The target was a DUF2846 domain-containing protein from Burkholderiales, and the site was a patch of its strands and neighbouring loops, rich in acidic and aromatic side chains. The binder was a nanobody. All structures and binding effects described here were computed, and none was measured.

Target sequence: MNKKMLKLATSAVCVMAIAGCANVPMAPAEQNKQAKSFPAPDEGKSGLYVYRDSFAGKALKKDVYVDGKCLGETADRVFFYTQVAGDEQHKVSTESEFSPNDLMVMMEAGKNYFVRQFIKIGVFVGGAGVEQVTEEEGKRVISKPEVNLAAEGRCDS

Starting nanobody, numbered sequentially rather than by an antibody scheme: QVQLQESGGGSVQAGGSLRLSCVASGSVRSIKPADWYRQAPGKQRELVAGIAKSGLTIYGDFVKGRFTISRDNAKNTVYLQMDSLKPEDTAVYYCAAHILTTDGYLGKYWGHGTQVTVSS

Computed backbone of the complex, before any changes:
């Protein structure tokens, strides 16, 4: 029962849960594997992971920006990984209805930081927000085999 | 380089109509949320209308159904249809938008404004 339904569930869960699921381009498998090893950032840098793991709003794609620069467009169960200058404050932004929603994070060199994007359930079209999570929680979610690295730089695609 | 330019302002008698356009030009990949503001002499700038990329709209309380914001993404243009104009609608009208540039940056841009004058 479980393995056959699990193979079908990837497509069937999307179809059965809502009328459609959003898809975004995915990164090569080797890059995904390397990111999931949670490597220490390069000298003077901080690691930044941004992920979406919620069932709510899975038909929606929402852009994510770091310091105004496009990081990528999220779909259900994807993440992005990038490095930023360490020992600086950075702005992580998500597309929302009438203005971007911003999160300011002070990021120390040598550490990895984890930001969760969540869909705000609204009347018509869901917005999105971003929140910092602990390293422990971020690693737990991103380590799941169904949460995978998306291709970067595809905002508004 | 991205620019917003308003057009369609002018003089009209009370009860008349005007249609404002705001064209984004330059290195534009897409317009995200967009807004119309207005400012009369000696007053603070106030929100007239906003439109999300989704098409969802909001209006300032003073609009009372008289104005309609819309967008044509293929033309990188945002419109404000103004009907039943009153002398108190006299102001400079400004377009503003969050724009994703072709090099992947999201920024907020303002137009130069267009004068609307409504005579009694």
């Amino acid at each position: 029962m479980n393995k056959k339904m699990l193979k079908l569930a990837t497509s069937a869960v999307c179809v059965m849960a809502i009328a459609g699921c959003a898809n975004v381009p995915m990164a090569p498998a080797e890059q995904n594997k390397q990111a999931k090893s949670f490597p220490a950032p390069d000298e003077g840098k901080s690691g930044l992971y941004v992920y979406r793991d919620s069932f709510a709003g899975k038909a929606l794609k929402k852009d994510v920006y770091v310091d105004g620069k496009c990081l990528g467009e999220t779909a259900d169960r994807v993440f992005f990984y990038t490095q930023v200058a360490g020992d600086e404050q950075h702005k992580v932004s998500t597309e929302s209805e009438f203005s971007p929603n911003d999160l300011m994070v002070m990021m120390e060199a040598g550490k990895n930081y984890f930001v969760r994007q969540f869909i705000k359930i609204g009347v018509f079209v869901g917005g999105a927000g971003v929140e910092q999570v602990t390293e422990e929680e971020g690693k737990r979610v991103i380590s799941k085999p169904e949460v995978n690295l998306a291709a970067e730089g595809r905002c508004d695609s | 380089q991205v620019q917003l330019q308003e057009s369609g302002g002018g003089s009209v008698q009370a009860g008349g109509s005007l249609r404002l356009s705001c064209v984004a030009s330059g290195s534009v990949r897409s317009i995200k949320p967009a807004d119309w503001y207005r400012q009369a002499p000696g007053k603070q700038r106030e929100l007239v209308a906003g439109i999300a990329k989704s098409g969802l709209t909001i209006y300032g309380d003073f609009v009372k159904g008289r104005f309609t914001i819309s967008r044509d993404n293929a033309k990188n243009t945002v419109y404000l249809q103004m009907d039943s104009l009153k002398p108190e609608d006299t102001a400079v009208y400004y377009c503003a938008a969050h724009i994703l540039t072709t090099d992947g940056y999201l920024g907020k841009y303002w137009g130069h404004g267009t004068q609307v004058t409504v005579s009694s």

In the starting model, binder P33 in CDR1 and A52, L56 and I58 in CDR2 gathered around F98, on a target loop. Binder K32 formed salt bridges with target D63, E95 and D156, and binder K53 also paired with D156. Hydrogen bonds ran from binder S30 to target D156, from S54 to target E97, and from R29 to the backbone of target C155. In CDR3, the main chain of D103, G104 and L106 bonded to target K69, C70 and G68, respectively, while the side chains of H98, L100, Y105 and L106 lay against the surrounding surface. Each step altered the best design so far, called the parent sequence.

In the first step, L100T with Y105W was predicted to be detrimental to binding. In CDR3, L100 had rested on target C155. Threonine instead hydrogen-bonded to target Y65 and D156 and pressed against D156, while binder K32 lost its packing there. Tryptophan covered target G68 and K69 just as tyrosine had. The new hydrogen bonds may not have repaid the cost of removing water from polar groups, though either substitution could have been responsible. Neither was kept.

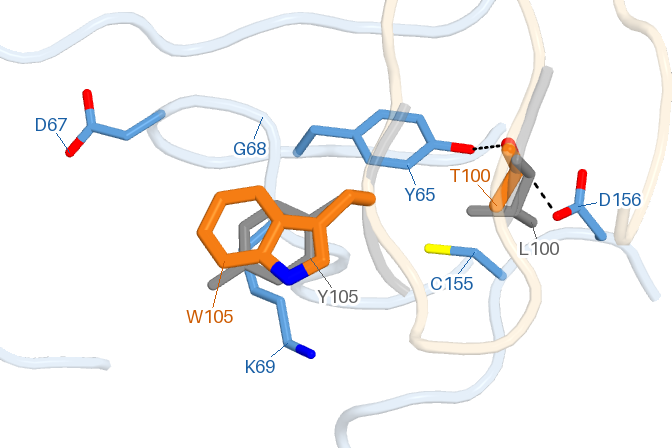
L100T and Y105W near target Y65, G68, K69, C155 and D156, with old side chains gray, new ones orange and target residues blue. The close-ups each come from a single predicted structure, whose polar contacts are dashed; only those that persist from model to model count as bonds in the text.

L56F, in CDR2, left the predicted affinity about unchanged. Leucine had leaned on target F98, and phenylalanine did so while also reaching target V125. The position apparently had room for a larger hydrophobic group but gained little from one, so the parent sequence stood.

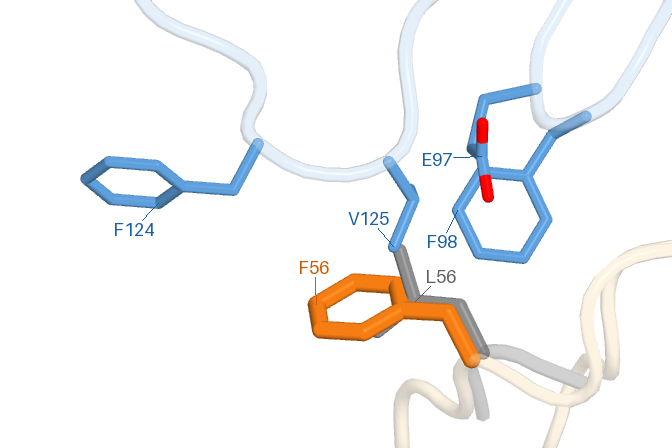
L56F beside target E97, F98, F124 and V125.

The T57V variant's modelled engagement with the target likely remained steady. This CDR2 residue only grazed target F98, whether threonine or valine. Exchanging a hydroxyl for a methyl probably mattered little on the fringe of the interface, and threonine stayed.

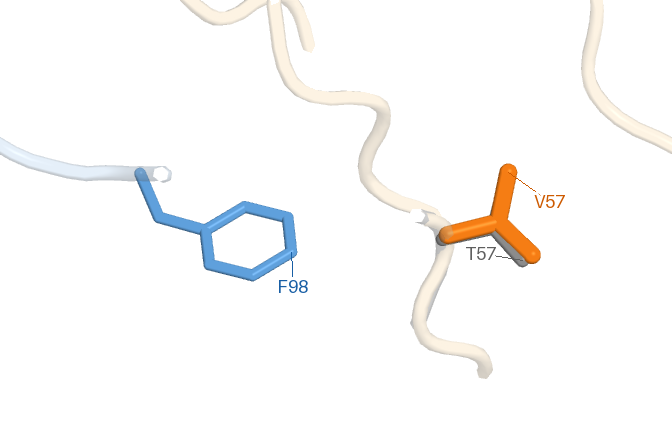
T57V with target F98.

G50A and L100I, placed together in the parent sequence, seemed inconsequential for predicted binding. Alanine in CDR2 turned a glancing contact with target F98 into real packing, and isoleucine lay against target Y65 instead of C155. Binder P33 gained contact with target E97 and S99, and binder D35 hydrogen-bonded to S99. However, the hydrogen bonds from binder R29 and S30 disappeared, as did the bridge from binder K32 to target D63. Gains and losses may have cancelled, and the pair was not carried forward.

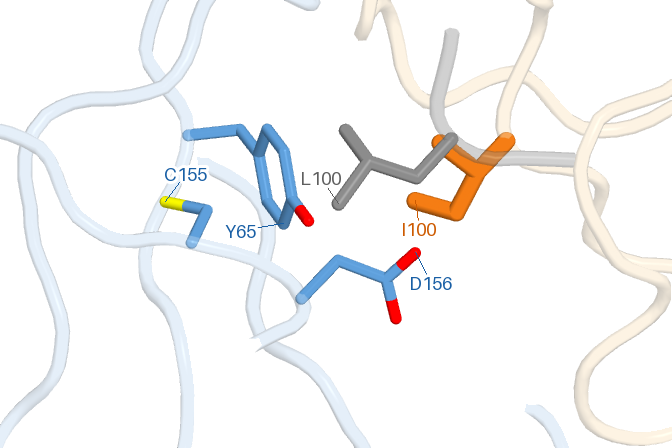
L100I among target Y65, C155 and D156.

Applied together, A52V and L100W were predicted to be severely detrimental. A52 had sat against target E97 and F98, and L100 against target C155, but the variant could not be placed reliably on the target, leaving no new contacts to inspect. Both substitutions added bulk where the surfaces already met, so crowding was a plausible cause. Both were discarded.

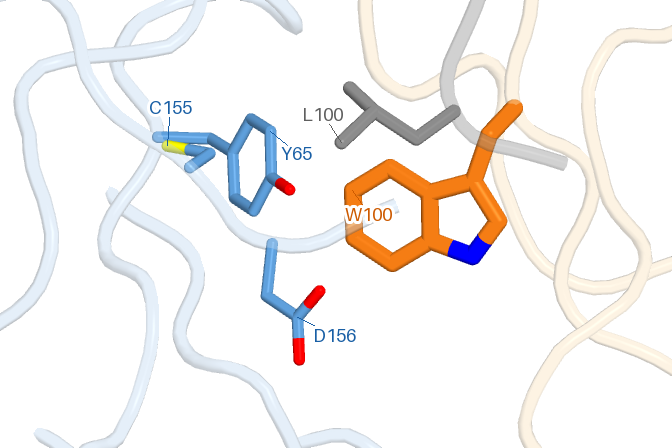
L100W with target Y65, C155 and D156.

Combining K53N and I58L in CDR2 sharply lowered the predicted affinity. K53 had paired with target D156 and I58 had touched target F98, whereas the variant had no trustworthy bound model. Asparagine removed a positive charge and leucine moved the side chain's branch point, so lost attraction, altered fit or both might have contributed. The parent sequence was retained.

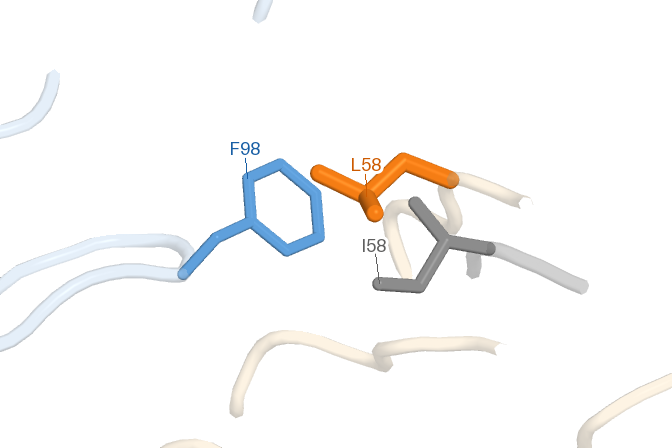
I58L beside target F98.

With G50A and Y105H, modelled engagement likely faded. Alanine again met target F98, and binder L100 gained contact with target Y65, but histidine touched only target K69 where tyrosine had also covered G68. Since G50A had earlier been part of a neutral pair, suspicion fell on the smaller, more polar ring at 105, although neither substitution was tested alone. The pair was dropped.

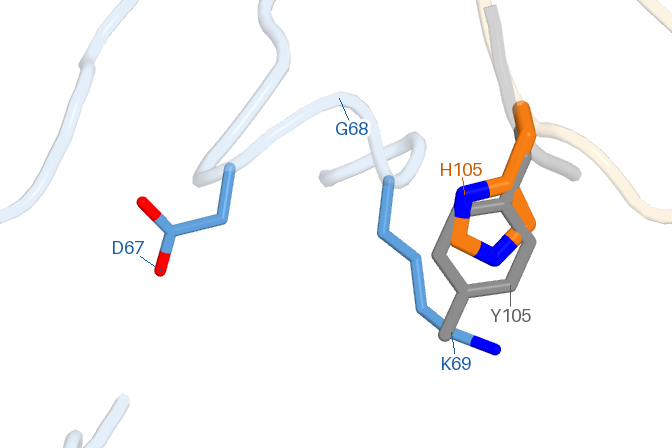
Y105H near target D67, G68 and K69.

S54G with L56F appeared unfavorable to predicted binding. Glycine gave up the serine's hydrogen bond to target E97 and made no lasting contact of its own, while phenylalanine kept target F98 and added F124. L56F alone had been neutral, which pointed to S54G, perhaps through the missing hydroxyl or a more flexible CDR2. Neither was adopted.

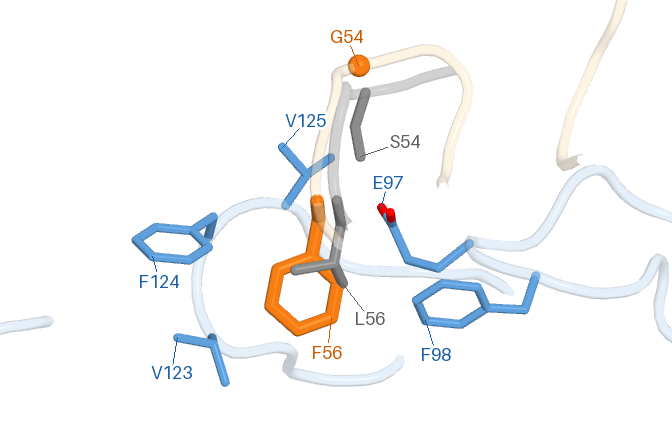
S54G and L56F with target E97, F98, V123, F124 and V125.

On its own, K53Y was predicted to be detrimental to binding. Tyrosine still reached target D156, but through a hydrogen bond in place of lysine's salt bridge. A neutral hydroxyl was presumably a poor replacement for a positive charge on so acidic a surface, and lysine stayed.

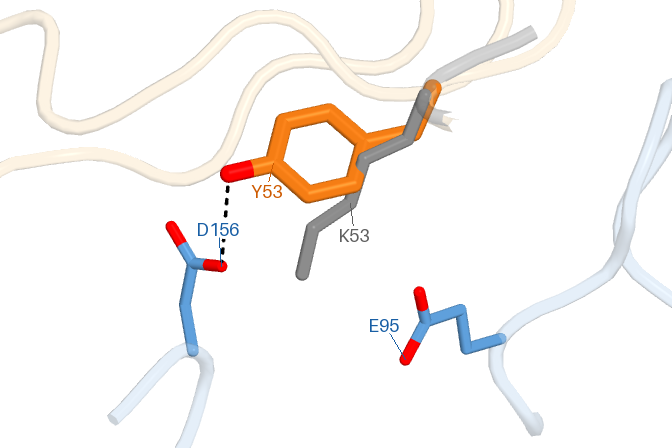
K53Y near target E95 and D156.

H98Y and T101D, both in CDR3, together raised the predicted affinity. Histidine had rested on target P100, and tyrosine extended across target S99 as well. Binder residue 101 had no persistent contact before or after. Aromatic rings stack well on proline, which made tyrosine the more obvious explanation, but an indirect effect of aspartate on the loop could not be excluded. Both substitutions entered the parent sequence.

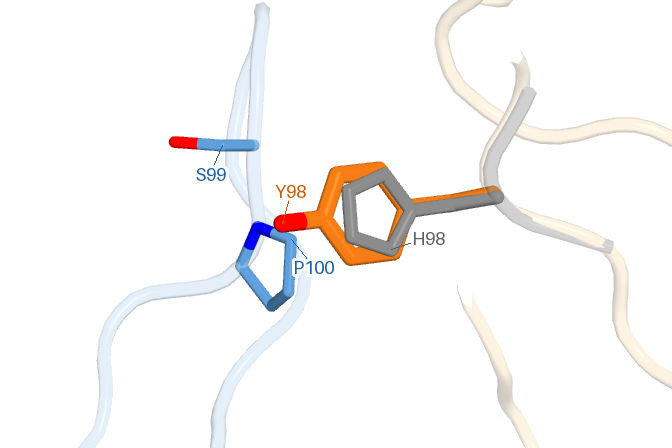
H98Y beside target S99 and P100.

For the variant carrying G104R and Y105K, computed engagement likely fell away steeply. Arginine preserved the main-chain bond to target C70, packed against that residue and bonded to the backbone of target C155. Lysine still touched target G68 and bonded to the backbone of D67, but no longer covered K69. Binder L100 gained target Y65, yet binder K32 lost its bridge to target E95 and binder L106 came off target P100. The new contacts seemingly came at the expense of more valuable ones, and the pair was rejected.

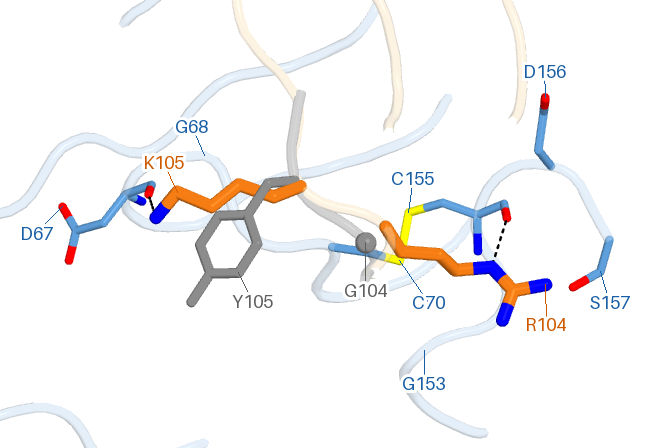
G104R and Y105K with target D67, G68, C70, C155 and D156.

Placed in the parent sequence, Y98H with D103S seemed unfavorable to modelled binding. The contacts did not explain this: histidine here touched target S99 and P100 as tyrosine had, and serine kept the backbone hydrogen bond to target K69. A smaller ring might have packed less well, or the aspartate's charge might have been useful near that lysine. Y98 and D103 remained.

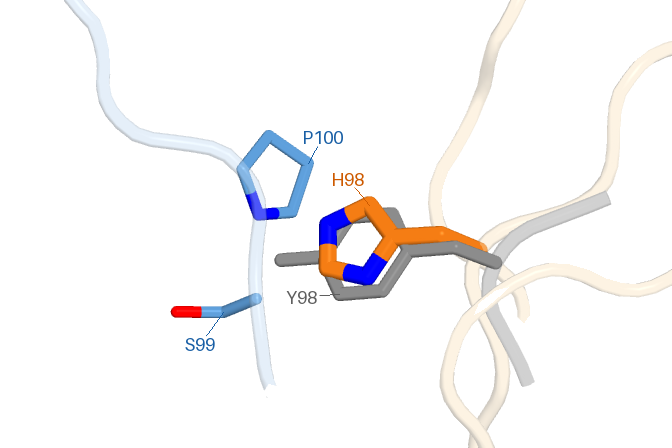
Y98H beside target S99 and P100.

Y98S alone was predicted to be strongly detrimental. Where tyrosine had covered target S99 and P100, serine held on to nothing, probably because it was too short to span the gap. This single substitution showed directly that the prediction depended on the side chain at binder position 98, and tyrosine was kept.

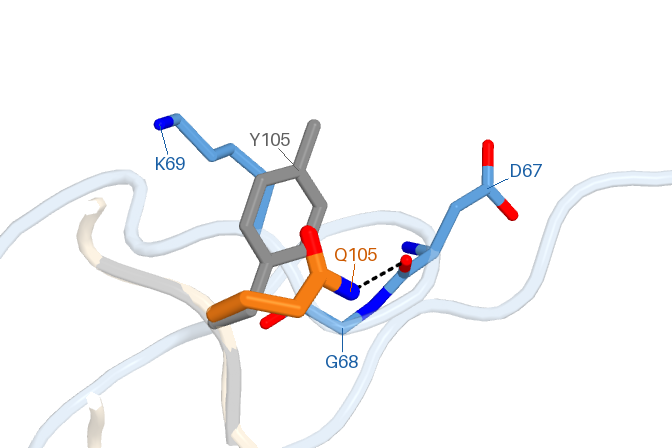
Y98S with target S99 and P100.

L100P greatly lowered the expected affinity. Leucine had lain against target C155, and with proline in its place no dependable binding arrangement emerged. Proline restricts the backbone and lacks an amide hydrogen, so it may have distorted CDR3 besides removing leucine's reach. It was discarded.

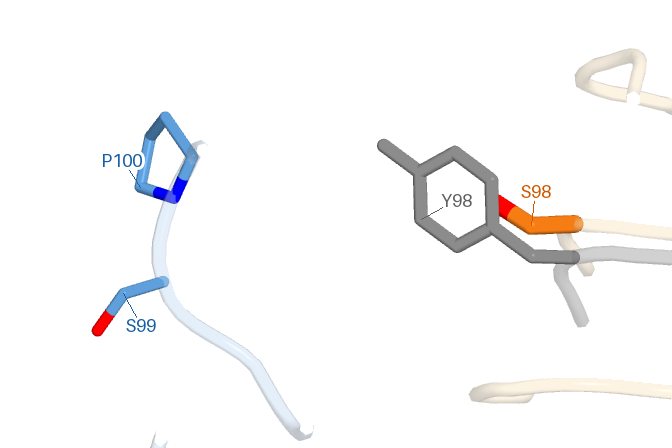
Binder substitution L100P near target Y65, C155 and D156.

With P33N and Y105S, modelled engagement likely weakened drastically. In the parent sequence, P33 fitted against target E97 and F98, and Y105 against target G68 and K69. The variant's position was too uncertain for contacts to be read. Replacing both rings with small polar groups plausibly stripped packing from CDR1 and CDR3 at once, and neither substitution was kept.

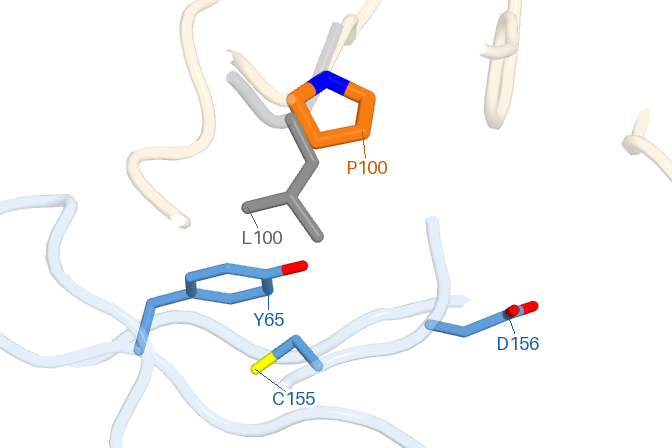
P33N near target S96, E97, F98 and S99.

P33D together with Y98D looked highly unfavorable to predicted binding. Binder D33 stayed against target F98 and bonded to its backbone but lost E97, while binder D98 abandoned target S99 and P100. Binder K53 gained a bridge to target E95, but Y105 slipped off target G68 and L106 off target P100. Losing the tyrosine might have sufficed, given Y98S, and extra negative charge probably suited this acidic site poorly. The parent sequence stood.

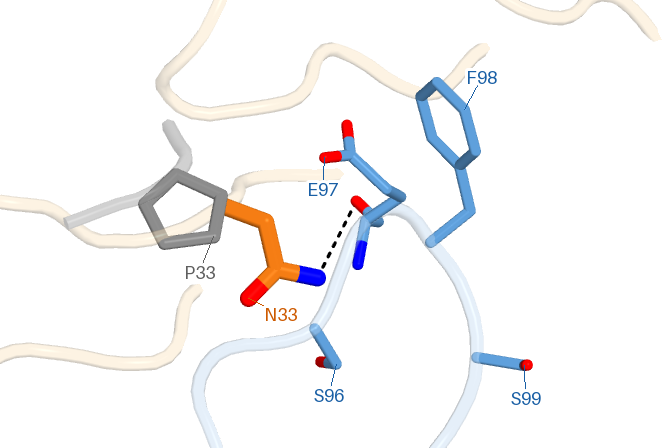
P33D and Y98D with target S96, E97, F98, S99 and P100.

Applied to the parent sequence, I58R was predicted to be beneficial for binding. In CDR2, arginine lay against target F98 as isoleucine had, with no new salt bridge, so the contacts alone did not account for the gain. Its guanidinium group may have made a cation–π interaction with the ring, or its charge may have complemented the acidic surface at longer range. The leucine tried earlier alongside K53N could have offered neither. R58 was carried forward.

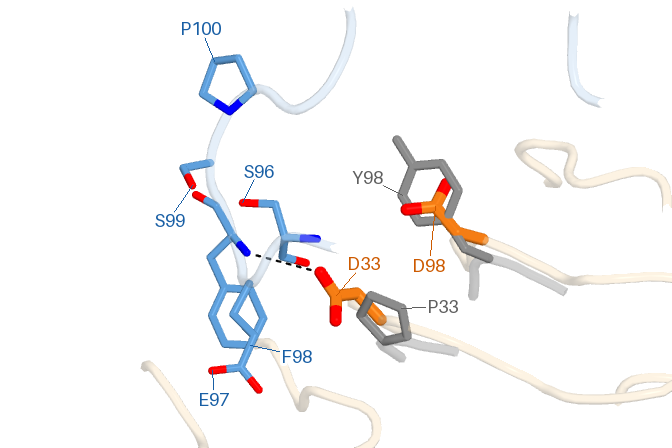
P33D and Y98D with target S96, E97, F98, S99 and P100.



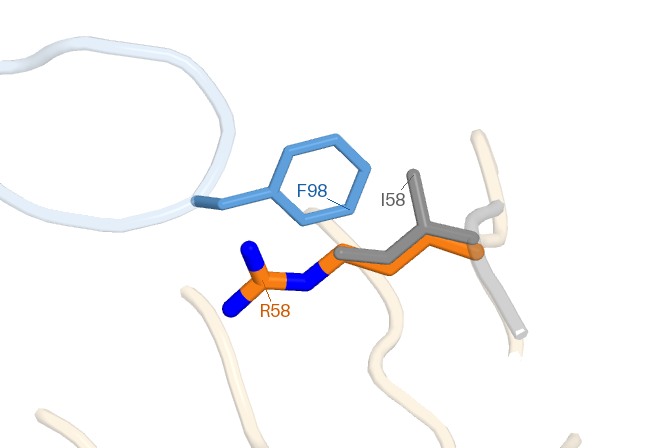
I58R beside target F98.

The best design overall carried I58R, H98Y and T101D, and was predicted to bind far better than the starting nanobody. Its sequence was: QVQLQESGGGSVQAGGSLRLSCVASGSVRSIKPADWYRQAPGKQRELVAGIAKSGLTRYGDFVKGRFTISRDNAKNTVYLQMDSLKPEDTAVYYCAAYILDTDGYLGKYWGHGTQVTVSS

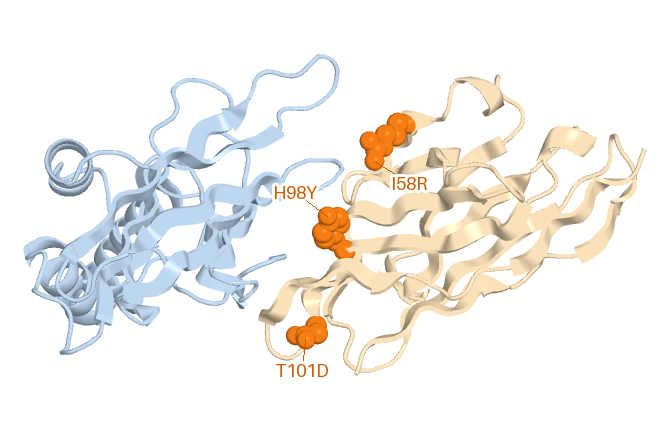
The whole final complex, with the target pale blue, the binder pale orange and side chains that differ from the start as orange spheres.

In this confidently modelled complex, target F98 was surrounded by binder P33, A52, L56 and R58, with L56 also reaching target F124 and V125. The predictions favored arginine at binder position 58 and accepted leucine or phenylalanine at 56. They also supported keeping proline at 33 and a small residue at 52, although those were only changed in pairs. Against the target's acidic residues, the favored design kept lysines at binder positions 32 and 53 and serine hydroxyls at 30 and 54.

In CDR3, the predictions favored tyrosine at 98 over target S99 and P100, accompanied by D101, whose own contribution was unresolved. They also favored an aliphatic side chain at 100 and tyrosine at 105, where every replacement belonged to a losing pair. The best design preserved binder L106 against target Y65 and P100, along with the main-chain bonds to target G68, K69 and C70. The predictions argued against small or acidic residues at binder position 98, proline at 100, added bulk at 52 and 100 together, and loss of the charge at 53. Nor did they reward new hydrogen bonds gained at the cost of existing packing or salt bridges.